Q: An arginine on a helix of the target, a bacterial ArsR family transcriptional regulator, faces both the framework and the CDR3 loop of a nanobody binder. What holds the two proteins together?
The target sequence is: MRPLTDEQLINPILNCNSKIDILRVLVRAEEPLTGRRIALLGGISGRSCQLSLQALTEAGILIRKVVGRAHTYTLNRDHRLVREVVIPLFQTEDALVS
The starting nanobody is: QVKLQESGGGLVQPGESLTLSCAVSVRDGSIEIMGWYRQAPGKQREMVASINIQGNTDYLDSVKGRFTVSRDNTKNTVKLQMNSLKPEDTAIYYCNAVILRGFRLYDYWGQGTQVTVSS

The two are predicted to dock like this:
């Protein structure tokens, strides 16, 4: 198995439908969202959404915050991949299907 | 503009049923989620039931099995069938819609309808 380089950073964040769907939802969101809200907006099972949210947060792509008893999620806009790849990717997709 | 108009609230006895209805008027955009939140005096607003455009639902645990949310995508209406009502269900119930417009998701809220279950 070949180790990933810094230039192979896309695979861990786009390697399954749940991660792609989460990122699409969060690019469109105006406010932080709970995991339950993200799952419903993305049509993702609760378990798949929870696992993917954890993975994306651990990778530094999302920011998790505790608000009361709930966790909320936003895109980490300081992360270069978020600014230069994730956001433009889904904005382009939205423009093409509109 | 987006308008949400709720109906169906009222005063009932424990164990009785009510149906809430909300019509969502939107000129532009896709209504991704429709649902119901509630707020009792001195408490925070909480999600009761939500339903996405494909018909997938999410419920507050304490209402599962008693409440059923449904939507009609042709009429842009959401209904909440509330069975086996308890005094603890007393609250103002708010219709919620999440609308995708201009590639952004926006939340919209109704004015609220009172549901009172006598103790």
């Amino acid at each position: 198995m070949r180790p990933l380089t810094d230039e192979q950073l896309i695979n861990p964040i786009l390697n399954c439908n749940s991660k792609i769907d989460i990122l699409r939802v969060l690019v469109r969101a105006e406010e932080p969202l709970t995991g339950r809200r993200i799952a419903l907006l993305g049509g993702i099972s609760g378990r798949s959404c929870q696992l993917s949210l954890q993975a994306l947060t651990e990778a530094g792509i999302l920011i998790r915050k505790v608000v009361g008893r709930a966790h909320t999620y936003t895109l980490n806009r300081d992360h270069r991949l978020v600014r230069e790849v994730v956001i433009p990717l889904f904005q382009t997709e939205d423009a093409l299907v509109s | 503009q987006v308008k949400l108009q709720e109906s169906g609230g009222g005063l009932v006895q424990p164990g009785e049923s009510l149906t809430l209805s909300c019509a969502v008027s939107v000129r532009d955009g896709s209504i991704e989620i429709m649902g119901w939140y509630r707020q009792a005096p001195g408490k925070q607003r909480e999600m009761v039931a939500s339903i996405n455009i494909q018909g997938n639902t999410d419920y507050l645990d304490s209402v599962k099995g008693r409440f059923t949310v449904s939507r009609d995508n042709t009429k842009n209406t959401v209904k909440l069938q509330m069975n086996s009502l308890k005094p603890e269900d007393t609250a103002i119930y708010y219709c919620n819609a999440v609308i995708l417009r201009g590639f952004r998701l926006y939340d919209y809220w109704g004015q609220g309808t009172q549901v009172t279950v006598s103790s």

A: All structures and binding effects here are model predictions, and experiments might show otherwise. Numbering runs sequentially along each chain. That arginine, Arg37, forms hydrogen bonds with the binder's Tyr37 and Asn96 and a salt bridge with its Asp107. Nearby, the binder's CDR1 and CDR2 meet the target's Arg36, Leu40 and Leu41, while CDR3 reaches Arg28, Glu30 and the target's C-terminal end. This design is the first baseline, and each trial is compared with the best so far.

Q: What does Tyr59Arg + Leu105Gln do to the nanobody?

A: The pair is predicted to diminish binding sharply. In CDR2, Arg59 keeps the backbone hydrogen bond to the target's Arg36. In CDR3, Gln105 keeps leucine's backbone bond to Arg28 and its packing against Arg28 and Leu41. The binder's Tyr37 loses its bond to Arg37. A polar amide beside Leu41, or added positive charge near Arg36, could be responsible.

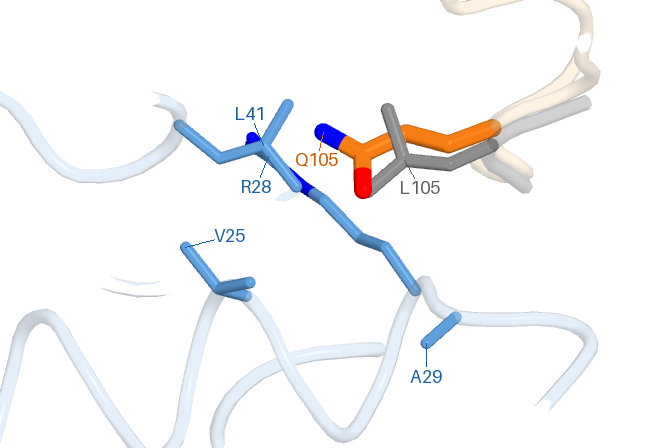
Leu105Gln beside the target's Arg28 and Leu41, with the old side chain gray, the new one orange and target residues blue. Dashes in these pictures mark polar contacts in a single prediction; the discussion ignores those that don't recur across predictions.

Q: And Asp58Glu, in CDR2?

A: Predicted affinity falls. Glutamate preserves the salt bridge with the target's Arg36 and adds packing against Leu40, so the contacts do not explain the drop. The longer side chain may simply fit less comfortably.

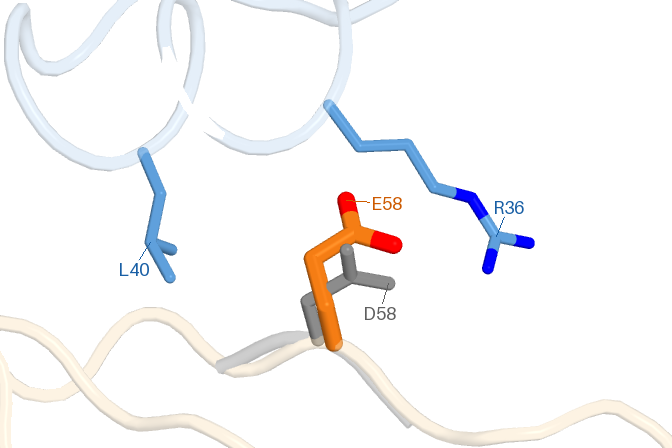
Asp58Glu with the target's Arg36 and Leu40.

Q: How does Leu100Pro fare in CDR3?

A: It is predicted to be neutral, so the baseline stands. Leucine rests against the target's Arg28, whereas proline hardly reaches it. New contacts may compensate: the binder's Phe103 gains packing with Val27 and a backbone hydrogen bond to Arg28, and its Ser50 bonds to Arg37.

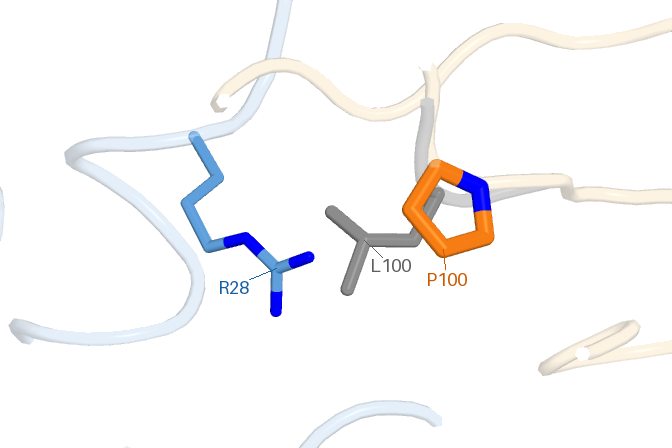
Leu100Pro with the target's Arg28.

Q: What about Ile33Thr + Asn56Thr?

A: The predicted effect is strongly negative, and no reliable bound arrangement emerges. In the baseline, Ile33 of CDR1 lies against the target's Leu40 and Leu41, while Asn56 of CDR2 only grazes Leu40. A smaller, more polar residue at 33 plausibly weakens that hydrophobic patch, though the two substitutions are not separated here.

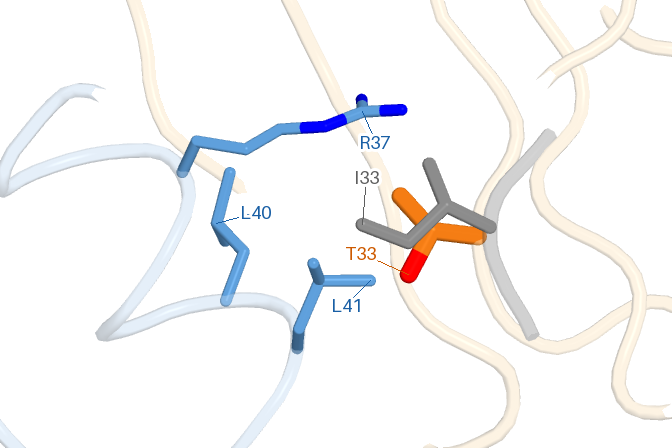
Ile33Thr with the target's Arg37, Leu40 and Leu41.

Q: What comes of Tyr106His, in CDR3?

A: It is predicted to improve binding, and His106 enters the baseline. Tyrosine packs against Glu30 in a target loop, while the smaller histidine makes only glancing contact. Less contact does not account for a gain, although the bulkier ring may be a poor neighbor for that carboxylate.

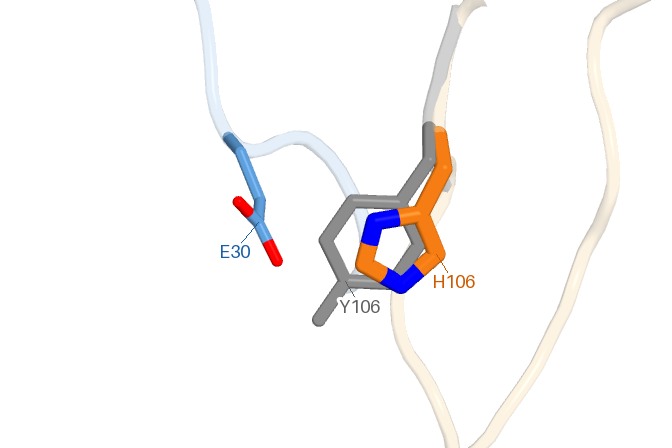
Tyr106His with the target's Glu30.

Q: How about Leu100Tyr + Leu105Arg?

A: Predicted affinity falls steeply, leaving no trustworthy placement of the nanobody. Both leucines pack against the target's Arg28 in the baseline, and Leu105 also meets Leu41. Arginine at 105 would put positive charge beside another arginine and a hydrophobic residue, a likely mismatch, but Tyr100 may contribute too.

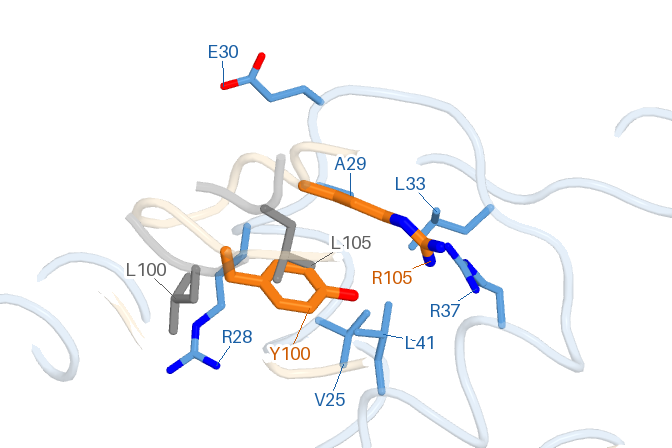
Leu100Tyr + Leu105Arg laid onto the earlier design's pose, near the target's Arg28 and Leu41.

Q: And Asp58Tyr + Leu105Asp?

A: This combination is predicted to be highly deleterious, again without a dependable binding pose. Tyrosine cannot form Asp58's salt bridge with the target's Arg36, and aspartate brings a charge to where Leu105 meets Leu41. Either could be costly.

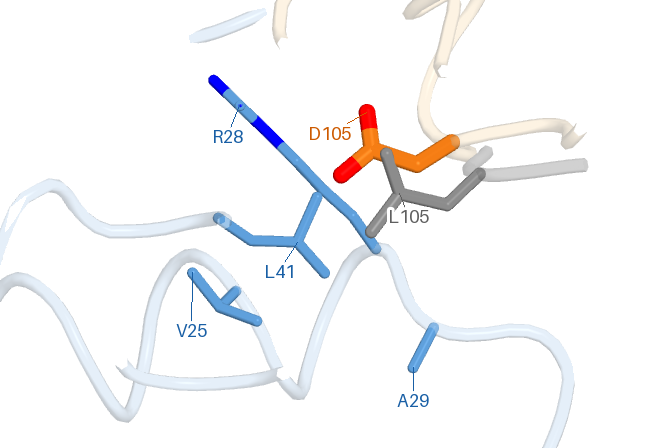
Leu105Asp with the target's Val25, Arg28, Ala29 and Leu41.

Q: What happens with Asn56Thr + Leu100Phe?

A: Together they are predicted to boost binding, and both are carried forward. Thr56 packs against the target's Leu40, which asparagine only brushes, perhaps thanks to its methyl group. Phe100 maintains the contact with Arg28, offering a flat ring to the arginine. Neither can take sole credit, but Thr56 being acceptable here points toward Ile33Thr as the trouble in its earlier pairing.

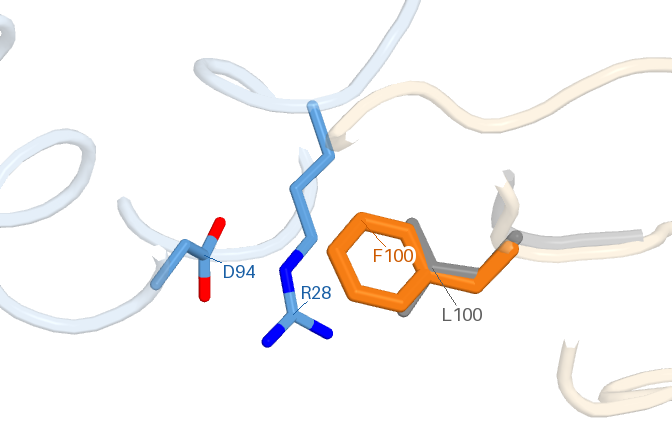
Leu100Phe with the target's Arg28 and Asp94.

Q: What does Ser50Gly do in CDR2?

A: Predicted affinity rises, so Gly50 joins the baseline. Serine lightly touches the target's Arg37 and Leu40, and glycine just skims Leu40. The larger changes lie around it. The binder's framework Met47 gains packing and a backbone hydrogen bond with Arg36, and Asp58 now packs against Arg36 too. Meanwhile Thr56 loses its packing on Leu40, Tyr59 its bond to Arg36, and Asn96 its bond to Arg37. Removing the side chain may let this face settle differently against the helix.

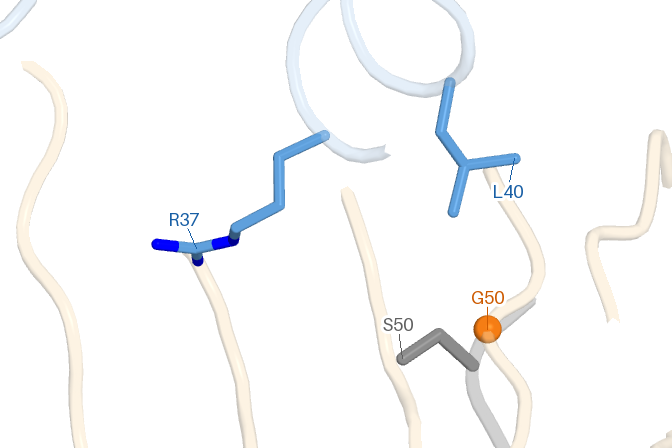
Ser50Gly with the target's Arg37 and Leu40.

Q: And Arg104Thr, in CDR3?

A: Predicted binding is essentially unchanged, and Arg104 stays. Threonine still packs against the target's Glu30 but gives up the salt bridge with it and the hydrogen bond to the backbone of Val27. Those polar links seem to add little, perhaps because water competes for them.

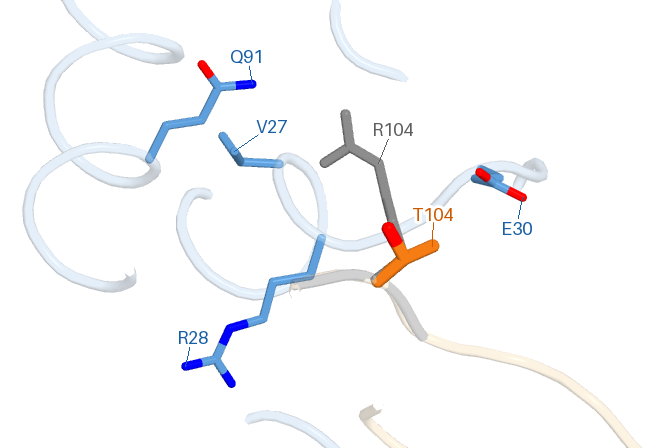
Arg104Thr with the target's Val27, Arg28 and Glu30.

Q: How does Leu105Phe compare?

A: The predicted effect is neutral, so leucine remains. Phenylalanine retains the backbone bond to the target's Arg28 and the packing against Arg28 and Leu41, and it also reaches Val25. The binder's Arg104 gains contact with Arg28. The site appears to accept a larger hydrophobic group without rewarding it.

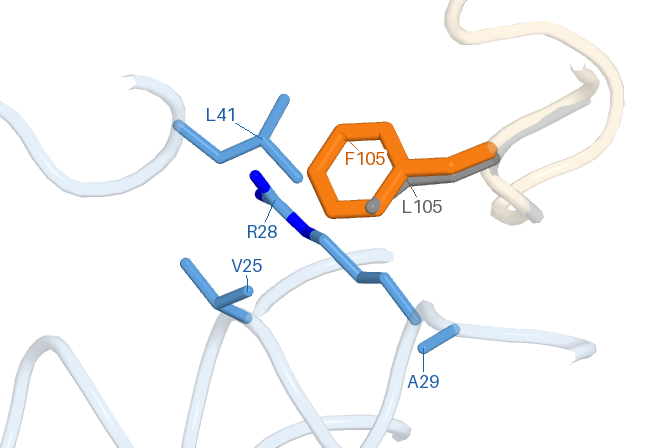
Leu105Phe with the target's Val25, Arg28 and Leu41.

Q: What about Phe103His + Asp107Glu, both in CDR3?

A: They are predicted to impair binding. Phe103 lies across the target's Asp94, Ala95 and Ser98, whereas histidine keeps only Asp94. Glu107 preserves the salt bridge with Arg37, while the binder's Asn96 regains its bond to Arg37 and Leu105 picks up Ala29. The reduced coverage at 103 is a plausible cause, though the longer acid is not cleared.

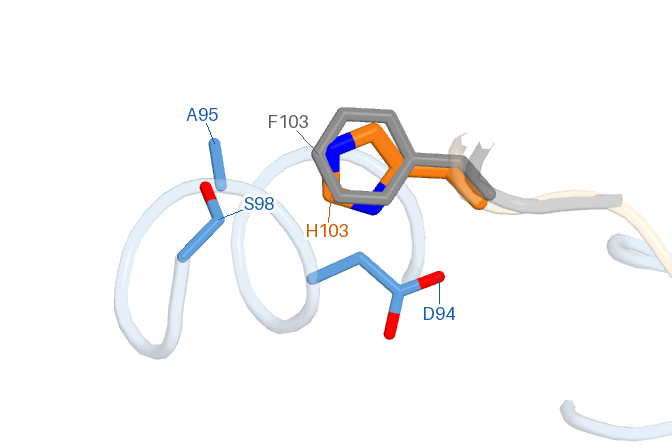
Phe103His with the target's Asp94, Ala95 and Ser98.

Q: What does Leu105Asp do alone?

A: It is predicted to diminish binding greatly. Aspartate keeps the backbone bond and packing with the target's Arg28 but loses Leu41. Elsewhere, the binder's Met47 loses its contacts with Arg36, and Asp58 its packing there. A new salt bridge from the binder's Glu32 to Arg28 and restored hydrogen bonds from Tyr59 and Asn96 do not compensate. This isolates position 105 and suggests it needs a hydrophobic side chain, consistent with the glutamine, arginine and phenylalanine variants.

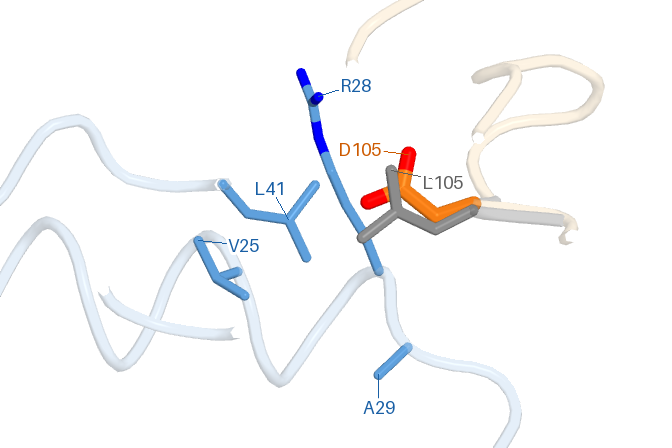
Leu105Asp with the target's Arg28 and Leu41.

Q: And returning to leucine with Phe100Leu?

A: The reversal is predicted to be neutral, and Phe100 is kept. Either residue packs against the target's Arg28. The binder's Phe103 trades Ala95 for Val97, and Leu105 gains Ala29. An aromatic ring at 100 therefore looks unnecessary, at least in this baseline.

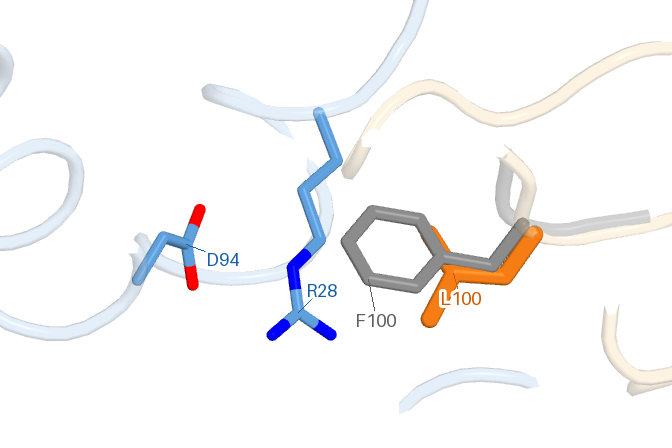
Phe100Leu with the target's Arg28 and Asp94.

Q: What is the effect of Thr57Ile, in CDR2?

A: Predicted affinity holds steady, and the baseline is unchanged. Isoleucine, like threonine, sits at the fringe of the target's Leu40. The binder's Met47 gains packing against Leu40, with no evident benefit.

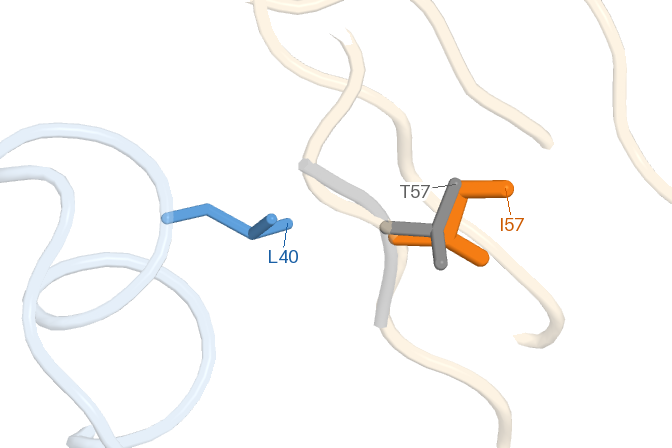
Thr57Ile with the target's Leu40.

Q: And Thr57Ala?

A: It is also predicted to be neutral, so Thr57 stays. Alanine has the same marginal contact with the target's Leu40. Since both larger and smaller residues are tolerated, this side chain probably contributes little.

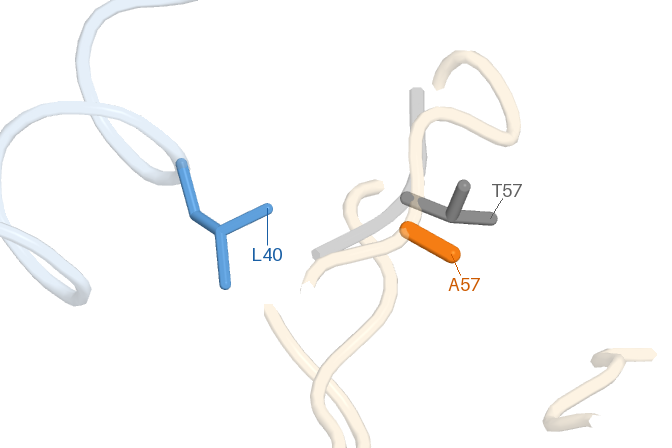
Thr57Ala with the target's Leu40.

Q: How does Asp58Glu + Phe103Leu turn out?

A: The pair is predicted to impair binding severely. Glu58 keeps contact with the target's Leu40 but loses the salt bridge and packing with Arg36, while Leu103 holds Asp94 and loses Ala95 and Ser98. The binder's Met47 loses its bond to Arg36, and Asn52 its packing on Leu40. Asp61 forms a salt bridge with Arg36, and Tyr59 and Asn96 regain hydrogen bonds, apparently too little to offset disruption at both sites.

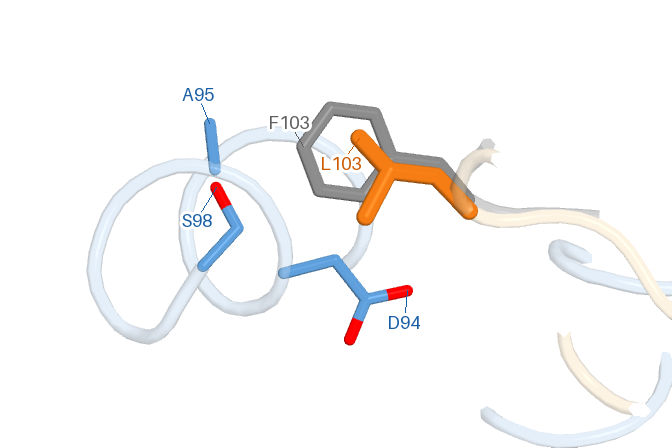
Phe103Leu with the target's Asp94, Ala95 and Ser98.

Q: What about Phe100Leu + Phe103Ile?

A: The predicted effect is negative. Leu100 still meets the target's Arg28, but Ile103 retains only Asp94, and a new hydrogen bond from the binder's Arg104 to the backbone of Ala29 does not make up for it. Because Phe100Leu alone is neutral, Phe103Ile is the likely cause. Hydrophobicity without the broad ring seems insufficient at 103.

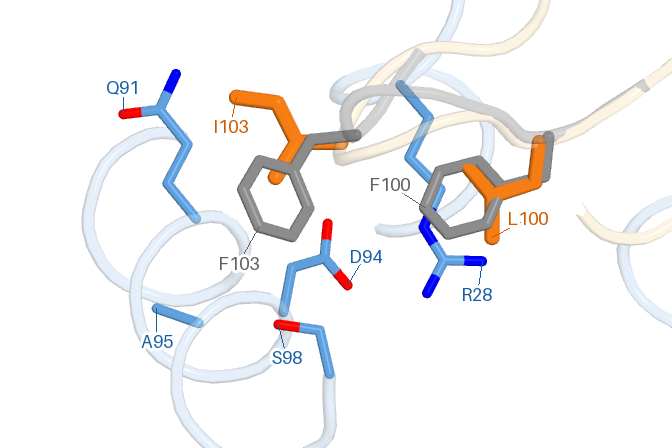
Phe100Leu + Phe103Ile with the target's Arg28, Asp94, Ala95 and Ser98.

Q: And Asp58Ser + Tyr59Arg?

A: Predicted affinity falls. Ser58 still packs against the target's Leu40 but loses the salt bridge and packing with Arg36, and the binder's Met47 loses its backbone bond there. Arg59, like the tyrosine, scarcely contacts Arg36. Removing a negative charge and adding a positive one near that arginine is probably unfavorable, though the shares are unknown.

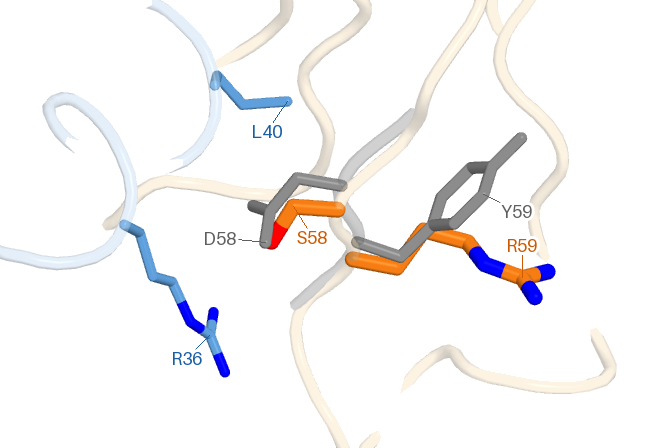
Asp58Ser + Tyr59Arg with the target's Arg36 and Leu40.

Q: Which design comes out best overall?

A: The one carrying Ser50Gly + Asn56Thr + Leu100Phe + Tyr106His. It is predicted to bind far better than the start, with a confidently modelled interface.
Its sequence is: QVKLQESGGGLVQPGESLTLSCAVSVRDGSIEIMGWYRQAPGKQREMVAGINIQGTTDYLDSVKGRFTVSRDNTKNTVKLQMNSLKPEDTAIYYCNAVIFRGFRLHDYWGQGTQVTVSS

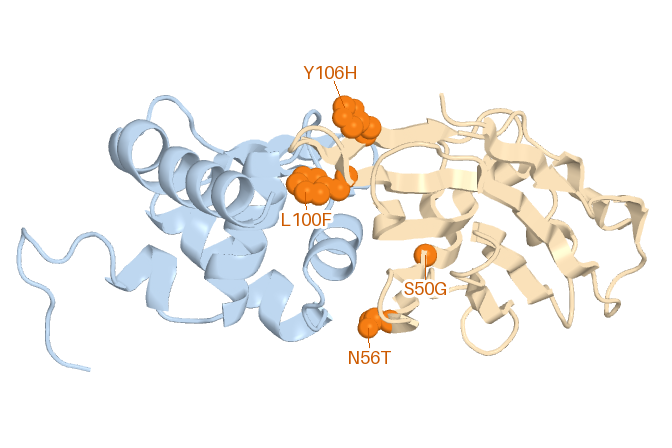
The final complex, with the target pale blue, the binder pale orange and side chains that differ from the start as orange spheres.

Q: What does this target want from a binder?

A: The predictions favor hydrophobic contact framed by acids that meet the target's arginines. On the binder, that means leucine or phenylalanine at 105 against Arg28 and Leu41, phenylalanine at 103 across Asp94, Ala95 and Ser98, and probably isoleucine at 33 against Leu40 and Leu41. The short acid Asp58 suits Arg36, while Asp107 and Tyr37 engage Arg37 in the best design.

Glycine is preferred to serine at 50 and histidine to tyrosine at 106, while Thr56 and Phe100 are favored as a pair. Positions 57, 100 and 104 tolerate some variation. The predictions argue against polar or charged residues at 105, smaller side chains at 103, and lengthening or removing the acid at 58.